The binder covered a largely hydrophobic surface on the MGS-like domain of the carbamoyl phosphate synthase large chain from Oenococcus oeni. This surface was formed by a helix and neighbouring loops, with charged side chains at its edge. All structures and binding changes described here came from computational prediction, and none was observed experimentally.

Target sequence: FKVHEHGNVLFTIADRDKKEALALAKRFDELGYVLWATAGTSSFLHENHLPVRQLGKISEDQLNPVTAMRQGKLQIVINRLKTDEPLESDGRAIRAAAIENGVPLFTSLDTVAAFLQVLESRSFNVSAINKGDKS

Starting design, a 71-residue minibinder: SRRRRLRRRSDGIEFEIELDGDNVHARARAPDGEEFKARFRVESEEHFYEIVPDFFQLVRMIVEERRRRRQ

A model of the two together, with the target as the first chain:
Amino acid sequence: FKVHEHGNVLFTIADRDKKEALALAKRFDELGYVLWATAGTSSFLHENHLPVRQLGKISEDQLNPVTAMRQGKLQIVINRLKTDEPLESDGRAIRAAAIENGVPLFTSLDTVAAFLQVLESRSFNVSAINKGDKS
Amino acid sequence: SRRRRLRRRSDGIEFEIELDGDNVHARARAPDGEEFKARFRVESEEHFYEIVPDFFQLVRMIVEERRRRRQ
């Protein structure tokens, strides 16, 4: 039983973060999510034997991350930009489109890991709920 | 030794996120009184500000899913 069974998750991950994202992508796959990615991220995940589907470039392809979000096809966007990401990069446009279209967006892999833990355990730290009345 | 505290209310959820040194203590209370807690370790103030909006999103998604299940 999965919370977002058959959901579409888009990964757009800067090179330095791809190895960490791979571990998270494997966990989404195990939960039954359909993995989508942009070219560089798609190649990396495919080389690591994950069933990933590729979305095209925003300026060139009709089916790209922005149009997919406008069509309601993506349920989660995981977007990691590199340091000094160009202002007109696809990565920035994807982040802006997620916000504009109200698509759940994660920009920290730490929070993605926390989200996965909740989905996998179906619990968000039960003992800490009792500690929440201390302050 | 960094210290920051953010409090916010959105969609009936009360959020409190505290940065203390390298540790982030994030809390949320749903409208039905259910509480959520997470702890993160950060390397910079920039890293902390990446976690803040993500945590809001994470909690909203979980609260919405739990409401659907109660129906």

The binder's helix lay across target residues Pro104, Phe106, Thr111, Ala114 and Phe115. From its fourth strand, Phe36 met the target's Phe124, and Phe40 met Asp110, Thr111 and Ala114.

## Variant 1: Asp54Gly

Asp54, in the binder's helix, packed against the target's Phe106, Thr107 and Thr111. It hydrogen-bonded to the backbone of Thr107 and Ser108, and to the side chains of Thr107 and Thr111. With glycine here, the variant was a far poorer predicted binder than the starting design. It had no reliable pose, probably because glycine removes the carboxylate that made these bonds and also destabilizes helices.

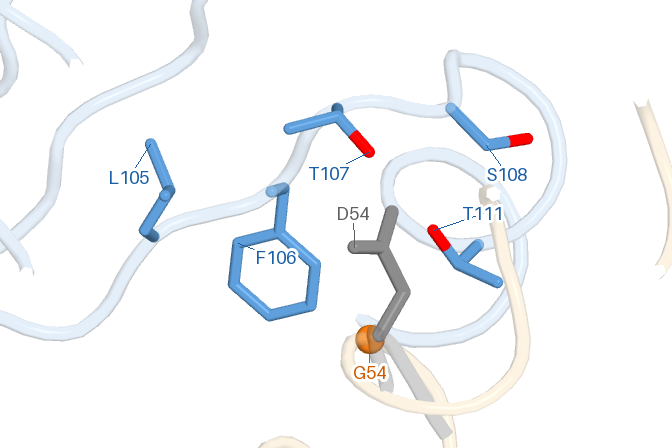
Asp54Gly laid onto the earlier pose near Thr107, Ser108 and Thr111, with the old side chain gray, the new residue orange and target residues blue. Here and below, any dashes link polar atoms that lie close in one sampled model; a bond that most other predictions lack is treated as absent in the text.

## Variant 2: His47Glu and Gln57Arg

On the same helix, His47 hydrogen-bonded to the target's Asp110, and Gln57 rested against its Pro104. The double mutation came out far behind in the prediction. No dependable placement emerged. Glutamate might have repelled Asp110, but this variant could not separate the two mutations.

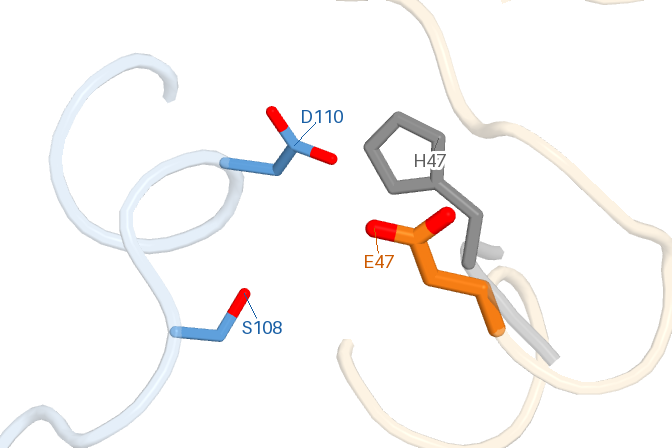
His47Glu beside the target's Ser108 and Asp110.

## Variant 3: Ile51Val

The binder's Ile51 packed against the target's Thr111, and valine shortened this helix residue by one carbon. The result was a much poorer predicted binder, with an uncertain pose. Looser packing may have contributed, although this modest contact hardly explained so large a loss.

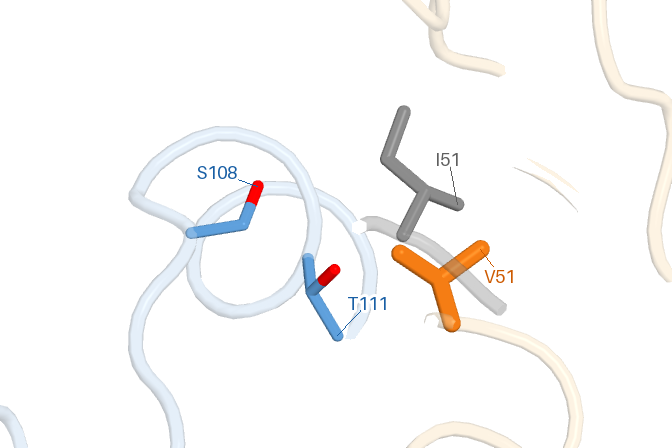
Ile51Val with the target's Ser108 and Thr111.

## Variant 4: Phe55Glu

Phe55, also in the helix, only grazed the target's Thr111. In the prediction, the glutamate variant came out far behind. It could not be placed with confidence. Target contacts did not account for this, and the ring may instead have supported the binder's own hydrophobic core.

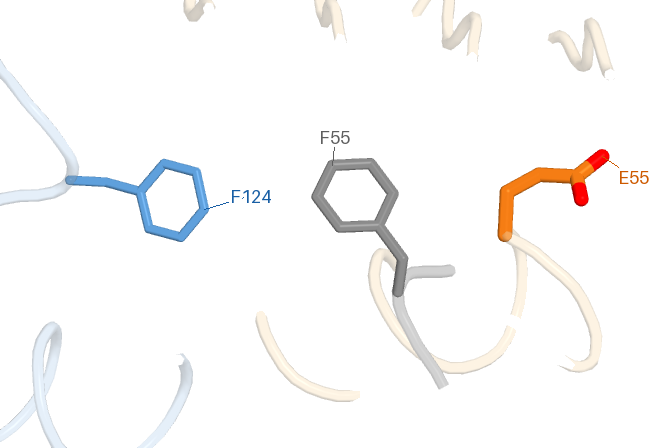
Phe55Glu laid onto the earlier pose, with the target's Phe124.

## Variant 5: Gln57Arg

Here the binder's Gln57, which lay against the target's Pro104, became arginine with no accompanying mutation. This variant was a far poorer predicted binder and lacked a reliable pose. A long, charged side chain probably suited the nonpolar surface around Pro104 badly. Gln57Arg alone could thus account for variant 2, leaving the effect of His47Glu unknown.

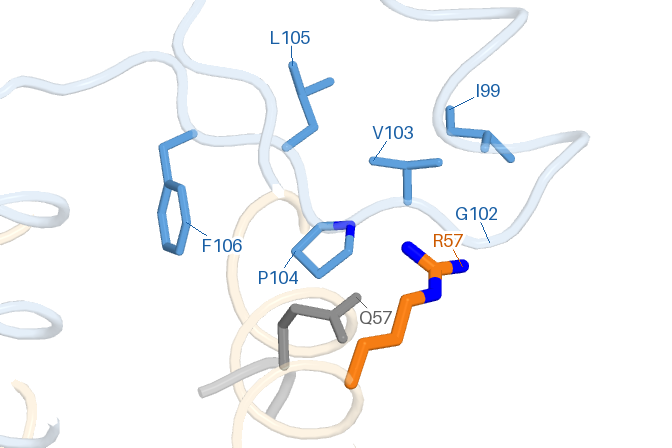
Gln57Arg near the target's Ile99, Pro104 and Phe106.

## Variant 6: Glu35Tyr

Glu35, on the binder's fourth strand, had no lasting contact with the target. Tyrosine came out about level with the starting design in the prediction and was not kept. The ring only brushed the target's Phe124, apparently too lightly to matter, and the binder's Arg69 lost its contact with Phe1.

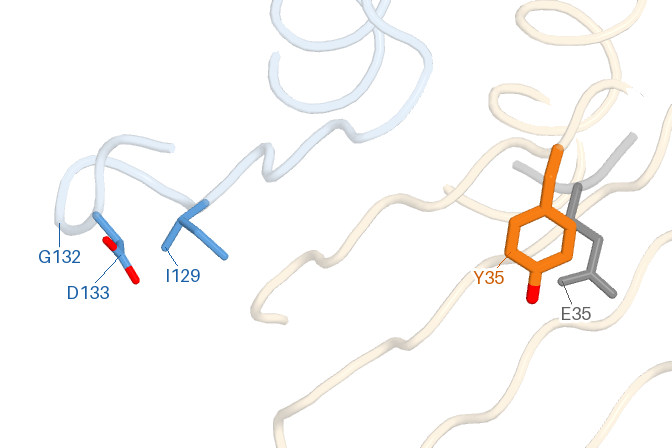
Glu35Tyr with the target's Ile129, Gly132 and Asp133.

## Variant 7: Leu58Phe

The binder's Leu58 sat in the middle of the interface, against the target's Phe106, Ala114 and Phe115. Phenylalanine made the design a much poorer predicted binder. No confident pose was found, which suggested that a broad, rigid ring did not fit this site despite being hydrophobic.

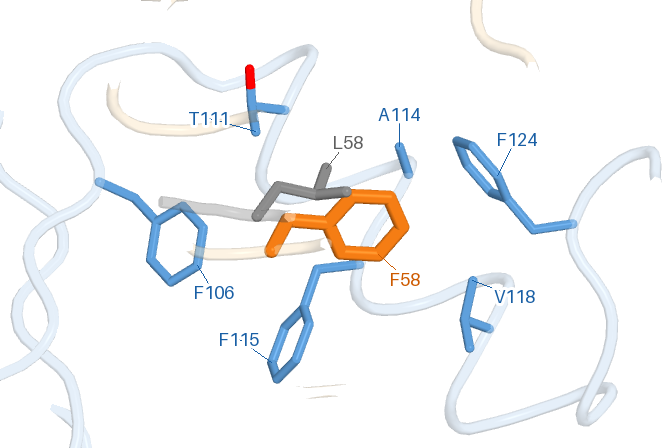
Leu58Phe among the target's Phe106, Ala114, Phe115 and Val118.

## Variant 8: Glu50Arg

Glu50, early in the binder's helix, formed a salt bridge with the target's Arg80. The charge reversal came out far behind in the prediction, and its placement was uncertain. It had probably turned an attraction to Arg80 into a repulsion.

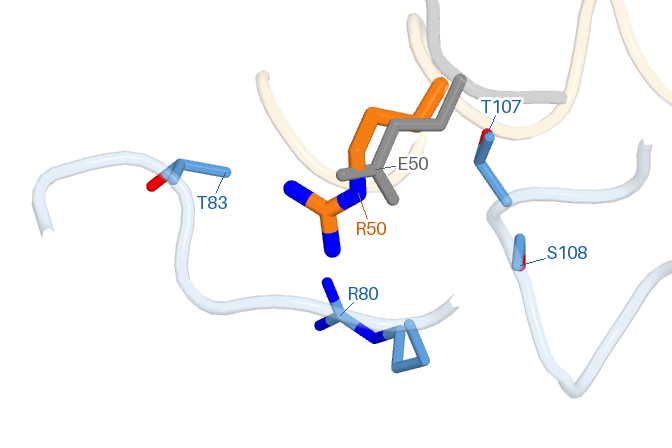
Glu50Arg near the target's Arg80, Thr83 and Thr107.

## Variant 9: Asp54Ser

Serine put a small hydroxyl in place of binder Asp54, the hydrogen-bond partner of the target's Thr107, Ser108 and Thr111. A far poorer predicted binder resulted, with no trustworthy pose. Together with the glycine variant, this suggested that the loop needed the reach and charge of a carboxylate.

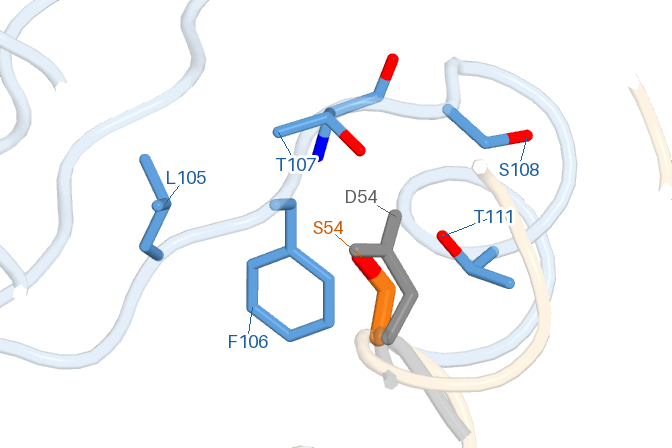
Asp54Ser laid onto the earlier pose near the target's Thr107, Ser108 and Thr111.

## Variant 10: Leu6Ile and Glu65Ile

Neither Leu6, on the binder's first strand, nor Glu65, late in its helix, touched the target consistently. The pair of mutations came out ahead in the prediction, and this variant became the best design so far.

The pose shifted, and Ile65 packed against the target's Val3, Glu5 and Phe115, while binder Arg69 lost contact with Phe1. Ile6 stayed off the interface. Added hydrophobic packing and removal of a negative charge near Glu5 were plausible reasons, but neither mutation was tested alone.

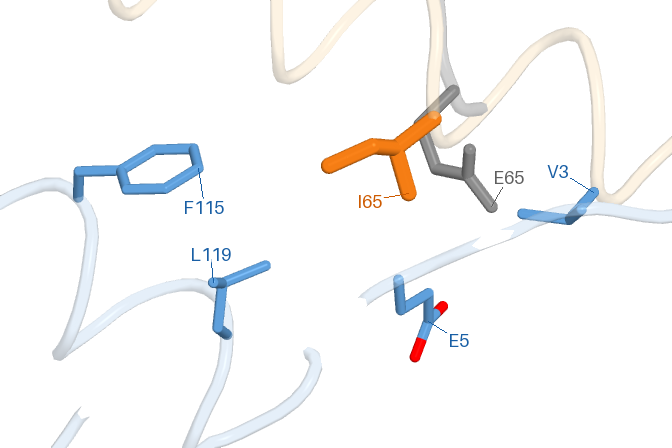
Glu65Ile with the target's Val3, Glu5, Phe115 and Leu119.

## Variant 11: Leu58Met

Methionine replaced the binder's Leu58 against the target's Phe106, Ala114 and Phe115. The variant was a better predicted binder than variant 10 and was carried forward.

Met58 kept those contacts and also reached Thr111, which lost its packing with binder Ile51 and its hydrogen bond with Asp54. A slender, flexible side chain could probably adapt to a space that phenylalanine could not.

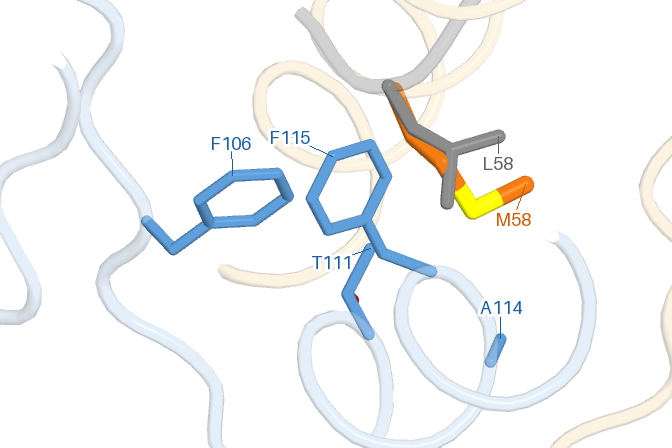
Leu58Met among the target's Phe106, Thr111, Ala114 and Phe115.

## Variant 12: Glu50Asn and Phe55Asn

Asparagine replaced both binder Glu50, which paired with the target's Arg80, and Phe55, which lightly touched Thr111. The prediction put this variant far behind the best design so far, with no dependable pose. Loss of either the charge or the ring could have been responsible, consistent with the earlier mutations at both positions.

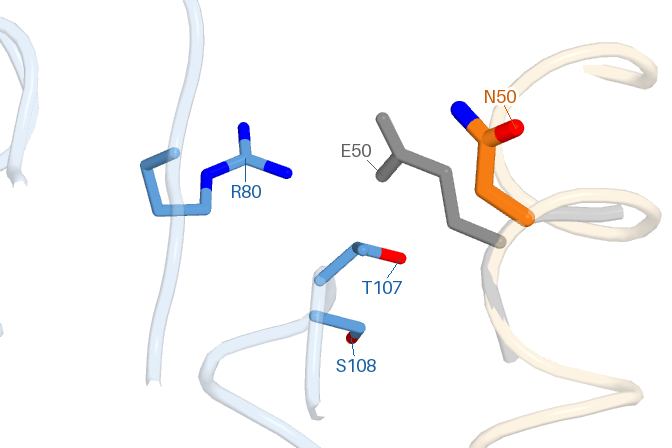
Glu50Asn laid onto the earlier pose near the target's Arg80, Thr107 and Ser108.

## Variant 13: Gln57Thr

The binder's Gln57, still packed against the target's Pro104, was shortened to threonine. This produced a better predicted binder than variant 11, and it became the best design so far. Thr57 retained Pro104 and added the target's Phe1 and Phe106. Its compact, methyl-bearing side chain probably matched these nonpolar neighbours better than glutamine or arginine did.

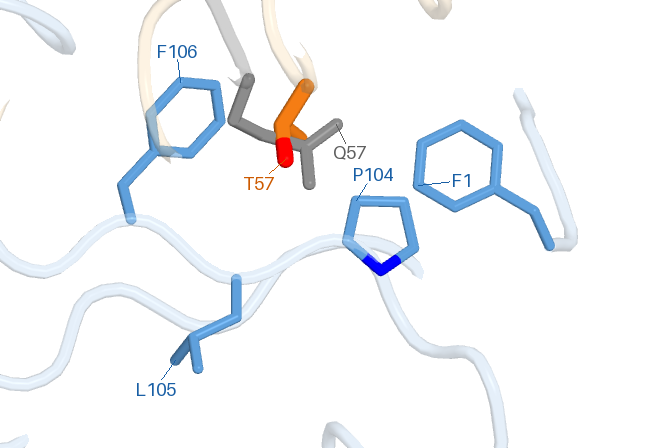
Gln57Thr with the target's Phe1, Pro104 and Phe106.

## Variant 14: Glu18Arg

Glu18, on the binder's second strand, lay off the interface. Reversing its charge came out roughly even with variant 13 in the prediction and was not retained. Arginine also found no target partner, which probably explained the indifference.

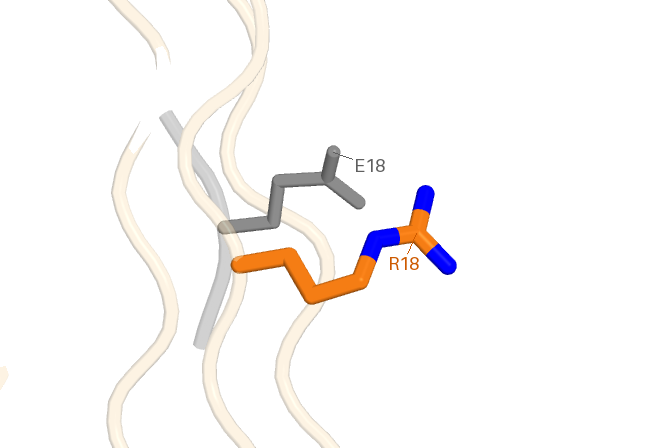
Glu18Arg, with no target residue close enough to draw.

## Variant 15: Phe56Gln

Phe56 belonged to the binder's helix but made no persistent target contact. The glutamine variant was about as good a predicted binder as the best design so far, which stood. Gln56 made no contact either, and this ring appeared dispensable, unlike the adjacent Phe55.

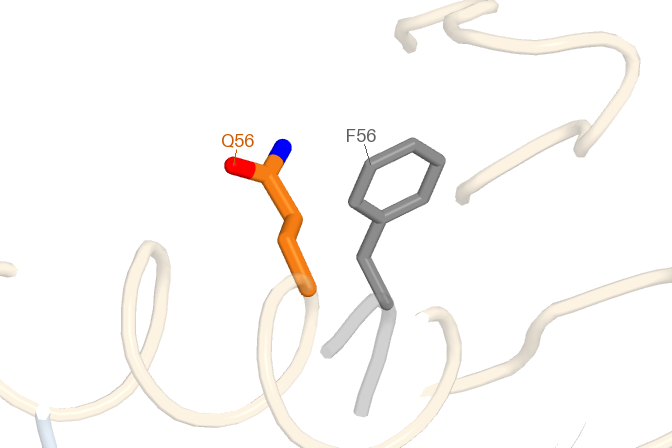
Phe56Gln, with no target residue near enough to be shown.

## Variant 16: Glu64Ala

In the best design so far, helix residue Glu64 packed against the target's Val3. Alanine came out neither clearly ahead nor behind in the prediction and was not adopted. The contact disappeared, so it had probably contributed little.

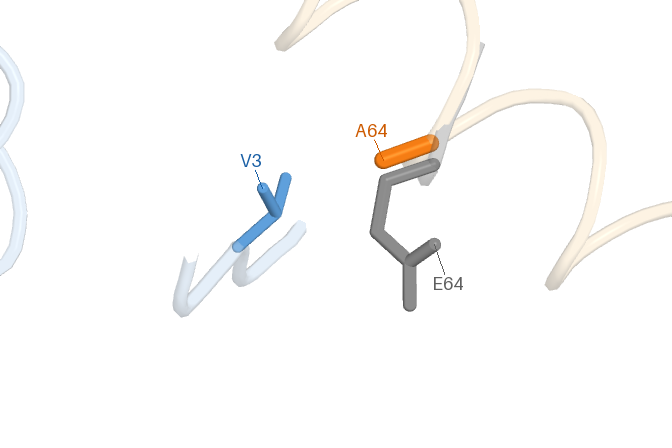
Glu64Ala beside the target's Val3.

## Variant 17: Arg70Ala

Arg70, at the end of the binder's helix, had no regular partner on the target. With alanine, the design was a comparable predicted binder, and the mutation was not kept. Ala70 likewise stayed clear of the target, so the interface apparently did not depend on this side chain.

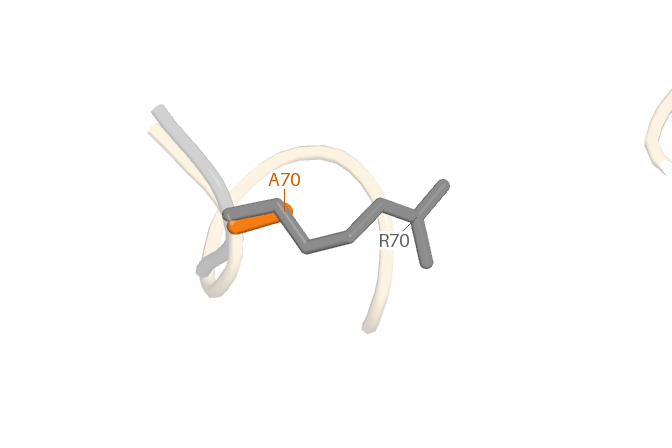
Arg70Ala, with no target residue within drawing range.

## The final design and the target's preferences

Variant 13 was the best overall, carrying Leu6Ile, Gln57Thr, Leu58Met and Glu65Ile. It was a far better predicted binder than the starting design, with a confidently modelled interface.

Final sequence: SRRRRIRRRSDGIEFEIELDGDNVHARARAPDGEEFKARFRVESEEHFYEIVPDFFTMVRMIVEIRRRRRQ

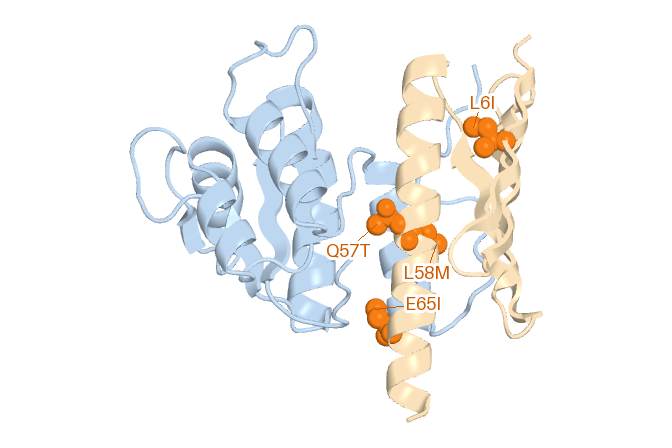
The final complex, with the target pale blue, the binder pale orange and side chains that differ from the start as orange spheres.

In this model, binder Lys37 and Ala38 formed backbone hydrogen bonds with the target's Val126. Binder Phe36 and Phe40 packed against Phe124 and the target helix respectively, Met61 and Ile62 met Phe115, and His47 bonded to Asp110. None of these positions was mutated alone.

The predictions favored a hydrophobic centre held by specific polar contacts. On the binder, that meant aspartate at 54 for the target's Thr107 and Ser108 backbone, and glutamate at 50 opposite Arg80. They favored compact threonine at 57 against Pro104, and flexible methionine at 58 between Phe106 and Phe115. Isoleucine at 65 was favored only as tested alongside Ile6, and of its contacts just Glu5 remained in the final model.

The predictions argued against glycine or serine at 54, arginine at 50 or 57, phenylalanine at 58, valine at 51 and glutamate at 55. Binder positions 18, 35, 56, 64 and 70 tolerated the substitutions tried, with no clear predicted gain.